# Minibinder design against a Micromonospora SCP-2 sterol transfer family protein

This site on an SCP-2 sterol transfer family protein from Micromonospora mixes nonpolar side chains with threonines, charged groups and loop backbone. A binder has to cover the greasy parts while compensating polar groups for the water they lose. Every structure, gain, loss and neutral effect described here is computed rather than measured.

Target sequence: MSASIEEFLGELADCPYLQRLARVDGTIRLDLTEDGQIHHWHITITSGTITVSRENRPADCILHGDKALLDAAARGERNLTTAWLTRNLVLEGRVELFRLLERLFPGPPAARNPRDLVPPPSGGQQ

Starting binder, 81 residues: MLDVFEKLLWLLKTYKEEHPEYGDEYAQLINALKNFISSKDKKGKKKSKKELKKLARKFQKDYPSEFYYLIDAMLFVLNNV

Backbone model:
Amino acid sequence: MSASIEEFLGELADCPYLQRLARVDGTIRLDLTEDGQIHHWHITITSGTITVSRENRPADCILHGDKALLDAAARGERNLTTAWLTRNLVLEGRVELFRLLERLFPGPPAARNPRDLVPPPSGGQQ
Amino acid sequence: MLDVFEKLLWLLKTYKEEHPEYGDEYAQLINALKNFISSKDKKGKKKSKKELKKLARKFQKDYPSEFYYLIDAMLFVLNNV
């Protein structure tokens, strides 16, 4: 599990291929508030790969929320679906892009769901 | 809140399309949620809410890898409205 959202995004960007994003192309910008300031992460998804920058550029989907909430989600301590449903996160644009990314987050610590952190079995002689 | 349950219904339908191997489970959750949304009086709302929560907890227990995250969110919302 990651200690922060930036560490989590870095781990995803280090993956050479994310099968669950194989048919996904689009951009997500995170506008996260911490200490009264808004921090930006621009995420580009290109057919199974993710790149991340700190640019404040337009994106297909924009998420607004507290950085502390996203940091907790990266640690598996907060459920982002709950946060979205209860308006503690606000999404604009192509909301489905964030949902695809969200499914890569770890589950709550007690439940621990490694579905997006465990590579699928290869078809080889393993 | 009506818009939160409409969001939840949309989410369940989306997951049903994406996860056909759990199509029956998602269909049952969708139907139970629709019954809750459509109930017009307090007695019907209470009964349908209880039935939805019972079904949701069953699936969370039986298929945790698929349902734990979604059901955790659903139960939180149901418990706080």
């Amino acid at each position: 599990m990651s200690a922060s959202i930036e560490e989590f995004l870095g781990e995803l960007a280090d993956c050479p291929y994310l099968q669950r994003l194989a048919r996904v192309d689009g951009t997500i910008r995170l506008d996260l508030t911490e200490d009264g300031q808004i921090h930006h992460w621009h995420i580009t998804i290109t057919s199974g790969t993710i790149t991340v920058s700190r640019e404040n550029r337009p994106a297909d989907c924009i998420l607004h929320g507290d950085k502390a909430l996203l940091d907790a989600a990266a640690r598996g301590e907060r459920n982002l679906t709950t946060a979205w449903l209860t308006r503690n996160l606000v999404l604009e644009g192509r909301v489905e892009l964030f949902r695809l990314l969200e499914r890569l987050f770890p589950g709550p610590p007690a439940a621990r769901n490694p579905r997006d952190l465990v590579p699928p079995p290869s078809g080889g002689q393993q | 809140m009506l818009d939160v349950f409409e969001k939840l219904l949309w989410l369940l339908k989306t997951y049903k399309e994406e996860h056909p191997e759990y199509g029956d489970e998602y269909a049952q959750l969708i139907n139970a949620l629709k019954n809750f949304i459509s109930s017009k009086d307090k007695k019907g709302k209470k009964k349908s809410k209880k039935e939805l929560k019972k079904l949701a907890r069953k699936f969370q227990k039986d298929y945790p890898s698929e349902f734990y995250y979604l059901i955790d969110a659903m139960l939180f919302v149901l418990n706080n409205v």

Each design changes the template, the best binder so far. Changed positions always belong to the binder.

## Design 1

The changes are Y to M at position 68, Y to Q at 69 and V to H at 77. What they do, basically, is sharply reduce predicted binding.

In the template, all three sit on helix 4: Y68 against target P108 and A111, Y69 against target N79, E102 and G107, and V77 against target L85. The variant has no reliable pose, so the loss cannot be traced to any one contact.

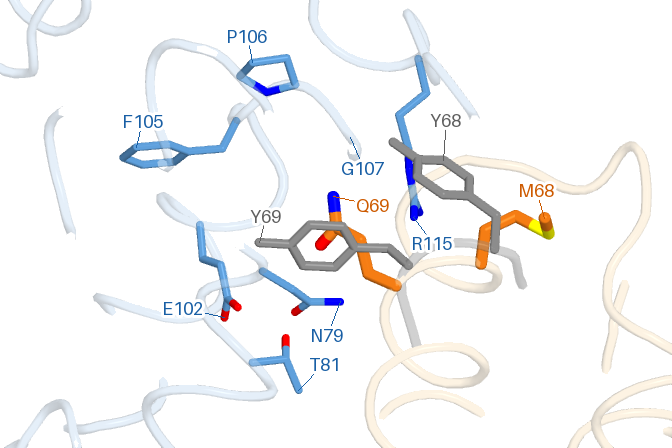
Y to Q at 69 and Y to M at 68, overlaid on the template pose near target N79, E102 and G107, with old side chains gray, new ones orange and target residues blue. Here and below, any dashes link polar atoms that lie close in one sampled model; the text follows the consensus of the predictions, so the two can differ.

## Design 2

Predicted affinity after Y to K at position 69: greatly improved.

The pose shifts. K69 keeps the backbone hydrogen bond to target N79 and the contact with G107, and gives up tyrosine's bond to the target L80 backbone. It gains a salt bridge to target E102 and hydrogen bonds to the backbone of E102 and F105. An ammonium group probably suits this cluster of oxygens better than a phenol does. This becomes the template.

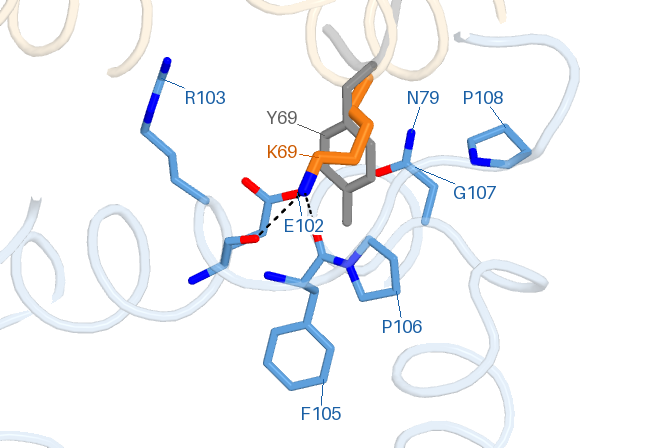
Y to K at 69, with target N79, E102, F105 and G107.

## Design 3

For L to I at position 8, E to V at 18 and E to D at 66, the prediction is a steep decline from the template.

On helix 1, I8 still meets target L85, but V18 cannot keep glutamate's salt bridge to target R99. The shorter D66 on helix 4 loses the bridge to target R103. Binder W10, Y15 and H19 also lose contacts, and the changes cannot be judged separately.

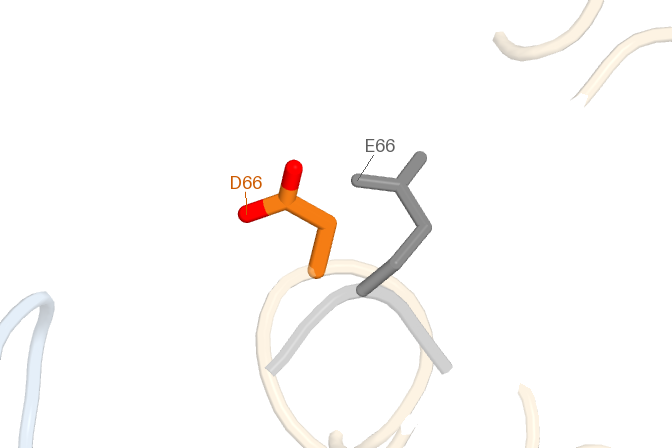
E to D at 66, with the old binder overlaid on the new pose and no target residue near enough to draw.

## Design 4

Changing D to N at position 72 and F to N at 76 reduces predicted binding.

N72 preserves the hydrogen bond to target N79. F76 spans target T82 and T86, whereas N76 reaches only T82. Less nonpolar cover for these threonines is a plausible cause, though losing the charge at 72 may also matter.

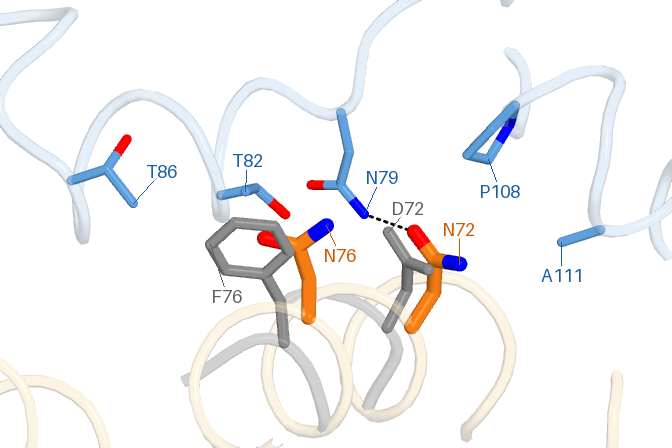
F to N at 76 and D to N at 72, with target N79, T82 and T86.

## Design 5

Modelled affinity after D to E at position 3, L to F at 8 and V to Y at 77: much reduced.

The template's D3 forms a salt bridge with target R87, while L8 and V77 meet target L85 from different helices. Two added rings may overcrowd that leucine, but the pose is too uncertain to confirm this.

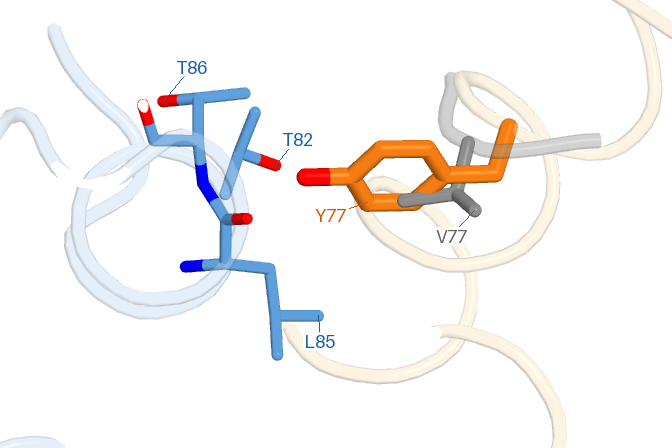
V to Y at 77, with target T82, L85 and T86.

## Design 6

With K to N at position 7 and L to R at 8, expected affinity falls far below the template's.

No dependable pose emerges. In the template, K7 lies along target W84 and L85, and L8 adjoins L85. Shortening one side chain and charging the other probably spoils the fit to this hydrophobic patch.

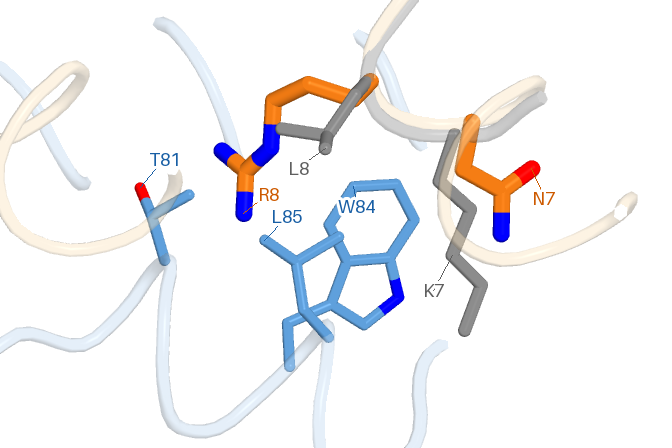
K to N at 7 and L to R at 8, overlaid on the template pose near target W84 and L85.

## Design 7

The changes are L to D at position 2, D to V at 72 and A to I at 73. What they do is greatly weaken predicted binding.

L2 has no lasting target contact. Valine's side chain cannot supply D72's hydrogen bond to target N79, and isoleucine adds bulk where A73 meets target T81 and T82. Either could matter, but the model cannot place this variant with any certainty.

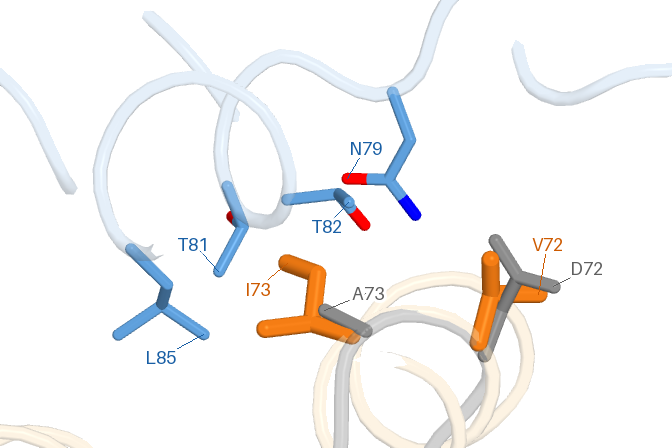
A to I at 73 and D to V at 72, overlaid on the template pose near target N79, T81 and T82.

## Design 8

Predicted affinity after E to Q at position 66: essentially unchanged.

The salt bridge to target R103 disappears, as does binder H19's contact with that arginine, while binder K7 gains a hydrogen bond to the target W84 backbone. The bridge seems dispensable, which suggests that its loss alone does not explain design 3. The template keeps E66.

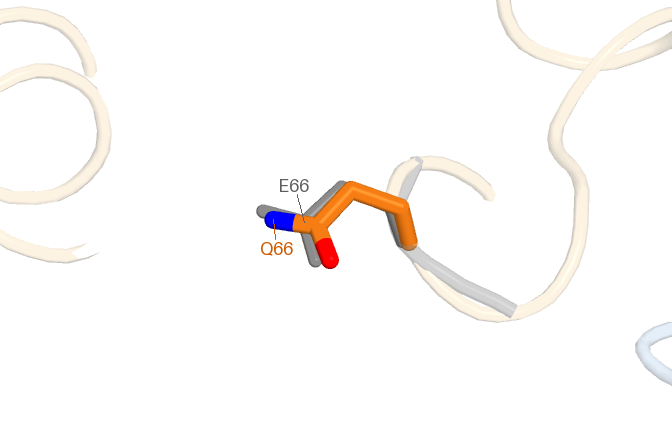
E to Q at 66, with the old binder overlaid on the new pose and no target residue near enough to draw.

## Design 9

For K to E at position 61 and P to W at 64, the computed result is a decline from the template.

On helix 3, E61 removes a like-charge pairing with target R115 and grazes R112. P64 only brushes target N113, whereas W64 rests against A111. Both look useful locally, but the pose shifts: binder E18 gains a salt bridge to target R103 while binder Y15 and H19 lose hold of it. The contacts give no clear cause.

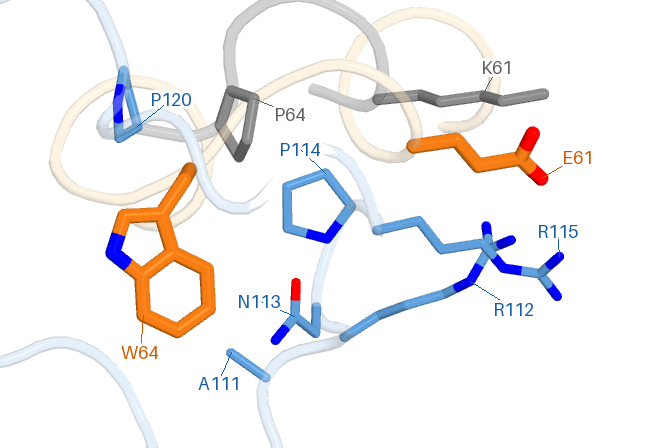
P to W at 64 and K to E at 61, with target A111, R112, N113 and R115.

## Design 10

Changing W to K at position 10 and K to N at 69 cuts predicted binding sharply.

K10 loses tryptophan's contacts with target W84, V95 and E96. N69 retains only the backbone bond to target N79, lacking lysine's reach and charge for E102 and F105. The pose shifts and helix 1 loses further contacts. Design 2 makes the loss of K69 a likely contributor.

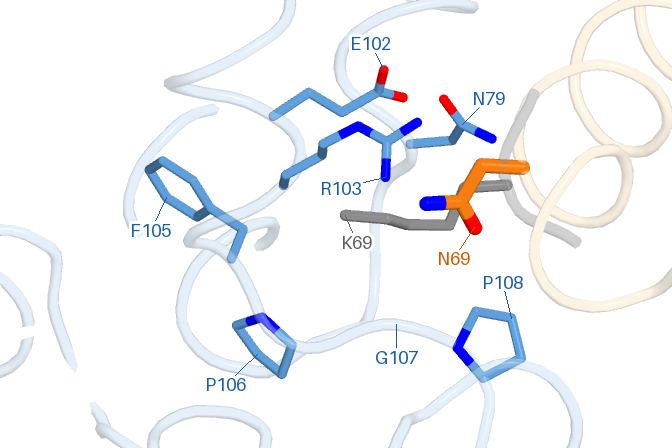
K to N at 69, with target N79, E102 and F105.

## Design 11

Modelled affinity after V to A at position 4 and N to M at 80: improved.

V4 only skims target L85, while A4 settles against it. M80 adds a light touch on target T86, and binder K7 bonds to the target W84 backbone. The smaller residue may let helix 1 seat better, though either change could be responsible. Both enter the template.

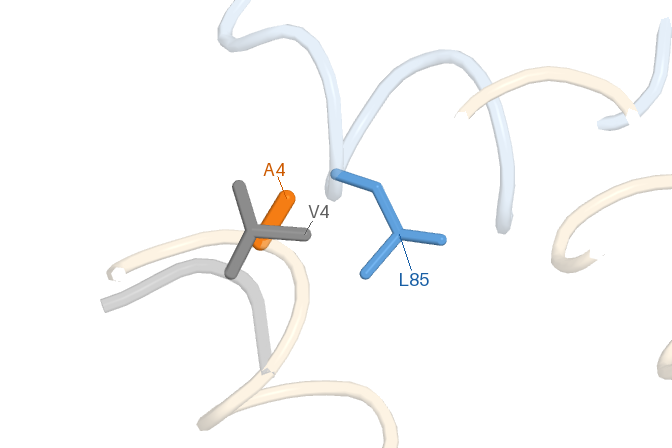
V to A at 4, with target L85.

## Design 12

With A to T at position 73, the prediction is a large drop from the template.

T73 stays against target T81 and T82 and adds hydrogen bonds to N79 and T82, while binder K7 loses its bond to the target W84 backbone. The new bonds evidently do not compensate. A branched side chain may be too bulky here or less comfortable in the helix, which would also fit isoleucine in design 7.

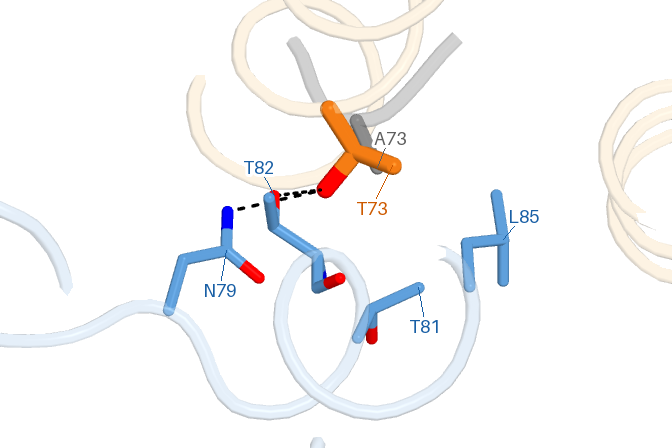
A to T at 73, with target N79, T81 and T82.

## Design 13

The changes are W to E at position 10, T to Y at 14 and Y to Q at 15. What they do, basically, is boost predicted binding.

Of tryptophan's contacts with target W84, V95, E96 and R99, E10 keeps only V95. Y14 covers target E96 as well as the R99 that threonine touched. Q15 gives up target R103 but hydrogen-bonds to R99. As the pose shifts, binder E18 moves its salt bridge from target R99 to R23. The ring at 14 may partly replace the one lost at 10, and all three changes carry forward.

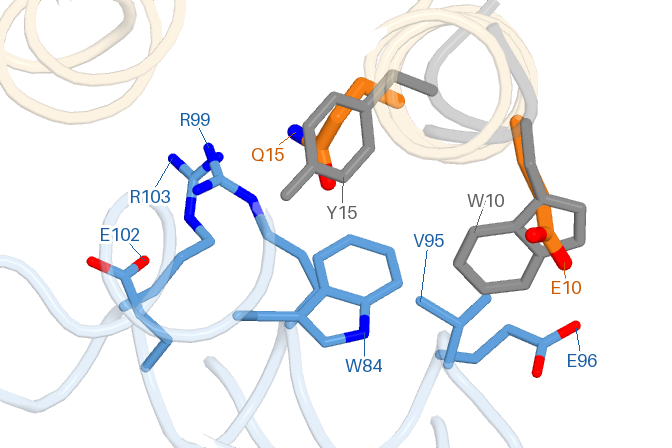
W to E at 10 and Y to Q at 15, with target V95, E96, R99 and R103.

## Design 14

Expected affinity after H to N at position 19: about the same.

The pose shifts, but both side chains make only glancing contact with target R103. This loop position probably contributes little, and H19 stays.

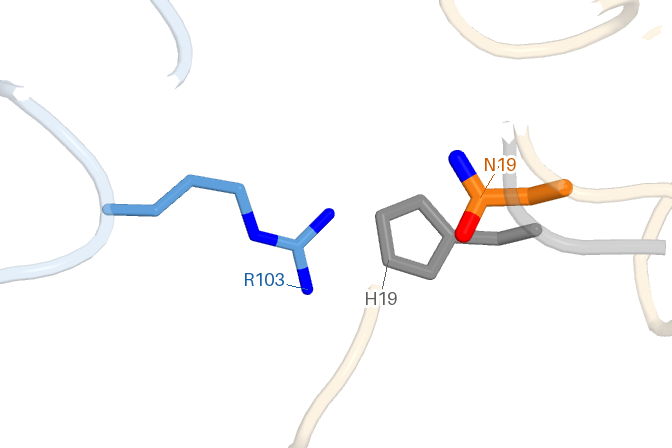
H to N at 19, with target R103.

## Design 15

For L to F at position 8, Y to D at 63 and L to Q at 70, predicted affinity declines steeply from the template.

F8 still meets target L85, and loop position 63 stays off the target. L70 lightly touches target T81 and R99, whereas Q70 leans on T81 and hydrogen-bonds to E102. However, the pose shifts, separating binder Y68, D72 and F76 from target P108, N79 and T86 respectively. Disturbed seating of helix 4 may outweigh the new bond.

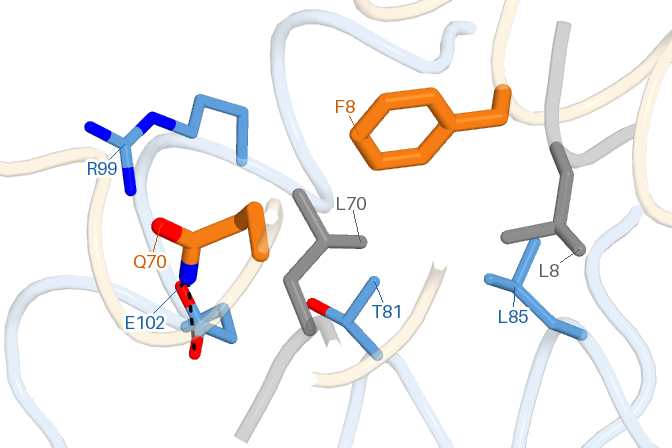
L to Q at 70 and L to F at 8, with target T81, L85 and E102.

## Design 16

Changing D to I at position 62 and P to Y at 64 leaves predicted binding much as it was.

Position 62 stays clear of the target. Y64 gains contact with target P114, and in the shifted pose binder H19 hydrogen-bonds to target R103. These peripheral additions seem to offer little, and the template stands.

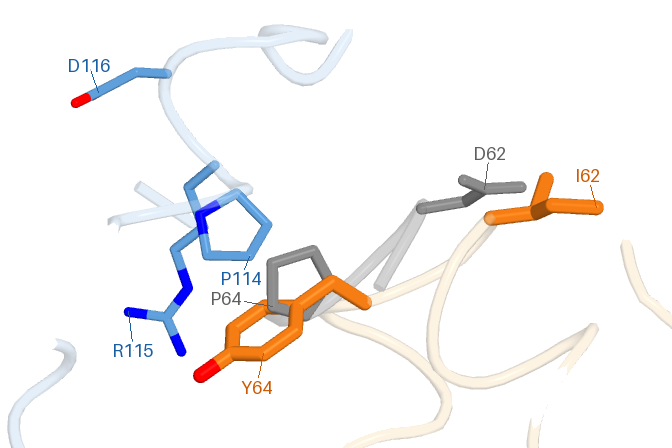
P to Y at 64 and D to I at 62, with target P114, R115 and D116.

## Design 17

Computed affinity after D to T at position 72 and F to P at 76: greatly reduced.

T72 loses the hydrogen bond to target N79 and only grazes P108. P76 abandons target T82 and T86, and proline probably distorts helix 4. The pose shifts, and binder E18, E66 and Y68 also lose their partners.

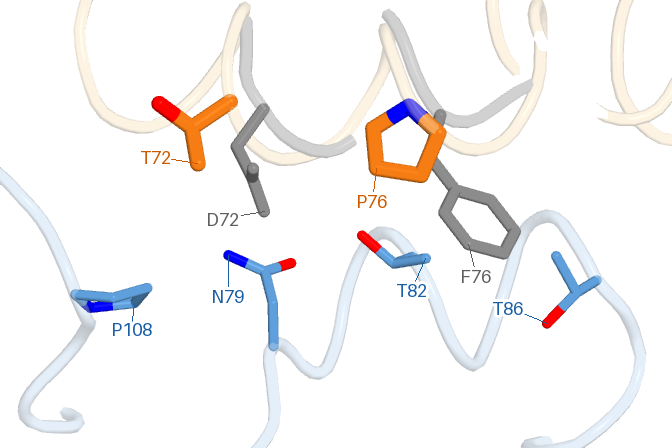
F to P at 76 and D to T at 72, with target N79, T82 and T86.

## What the target wants

The best binder is design 13, which combines the changes from designs 2, 11 and 13. It has a confidently modelled interface and is predicted to bind far better than the start.

Final sequence: MLDAFEKLLELLKYQKEEHPEYGDEYAQLINALKNFISSKDKKGKKKSKKELKKLARKFQKDYPSEFYKLIDAMLFVLNMV

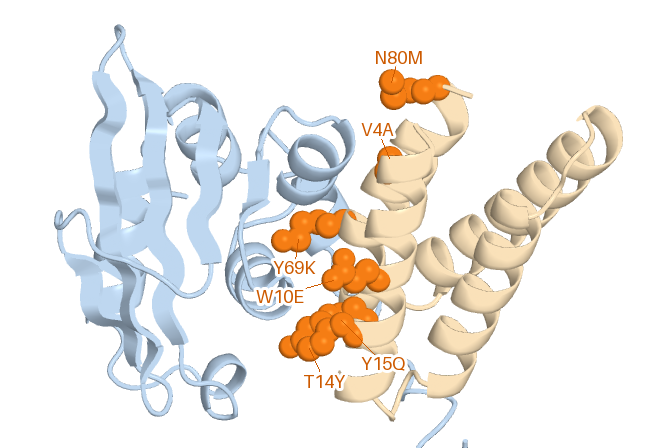
The final complex, target pale blue and binder pale orange, with side chains that differ from the start as orange spheres.

The predictions favor an interface carried by helices 1 and 4. The clearest preferences, each isolated by a single change, are a long, positive lysine at 69 for target E102 and the nearby backbone, and a small alanine at 73 against target T81 and T82.

Combined changes suggest the rest. Target L85 suits nonpolar side chains of modest size, as in binder A4, L8 and V77, with K7's long chain beside target W84. Binder D72 supplies a hydrogen bond to target N79, and F76 a broad nonpolar face for T82 and T86. Around target R99, the predictions favor binder E10, Y14 and Q15 as a set.

The predictions argue against branching at 73, proline at 76, and rings or charge crowding target L85, though most of these appear only alongside other changes. Peripheral positions such as 19, 64 and 66 show no gain, and extra hydrogen bonds alone do not ensure better predicted binding.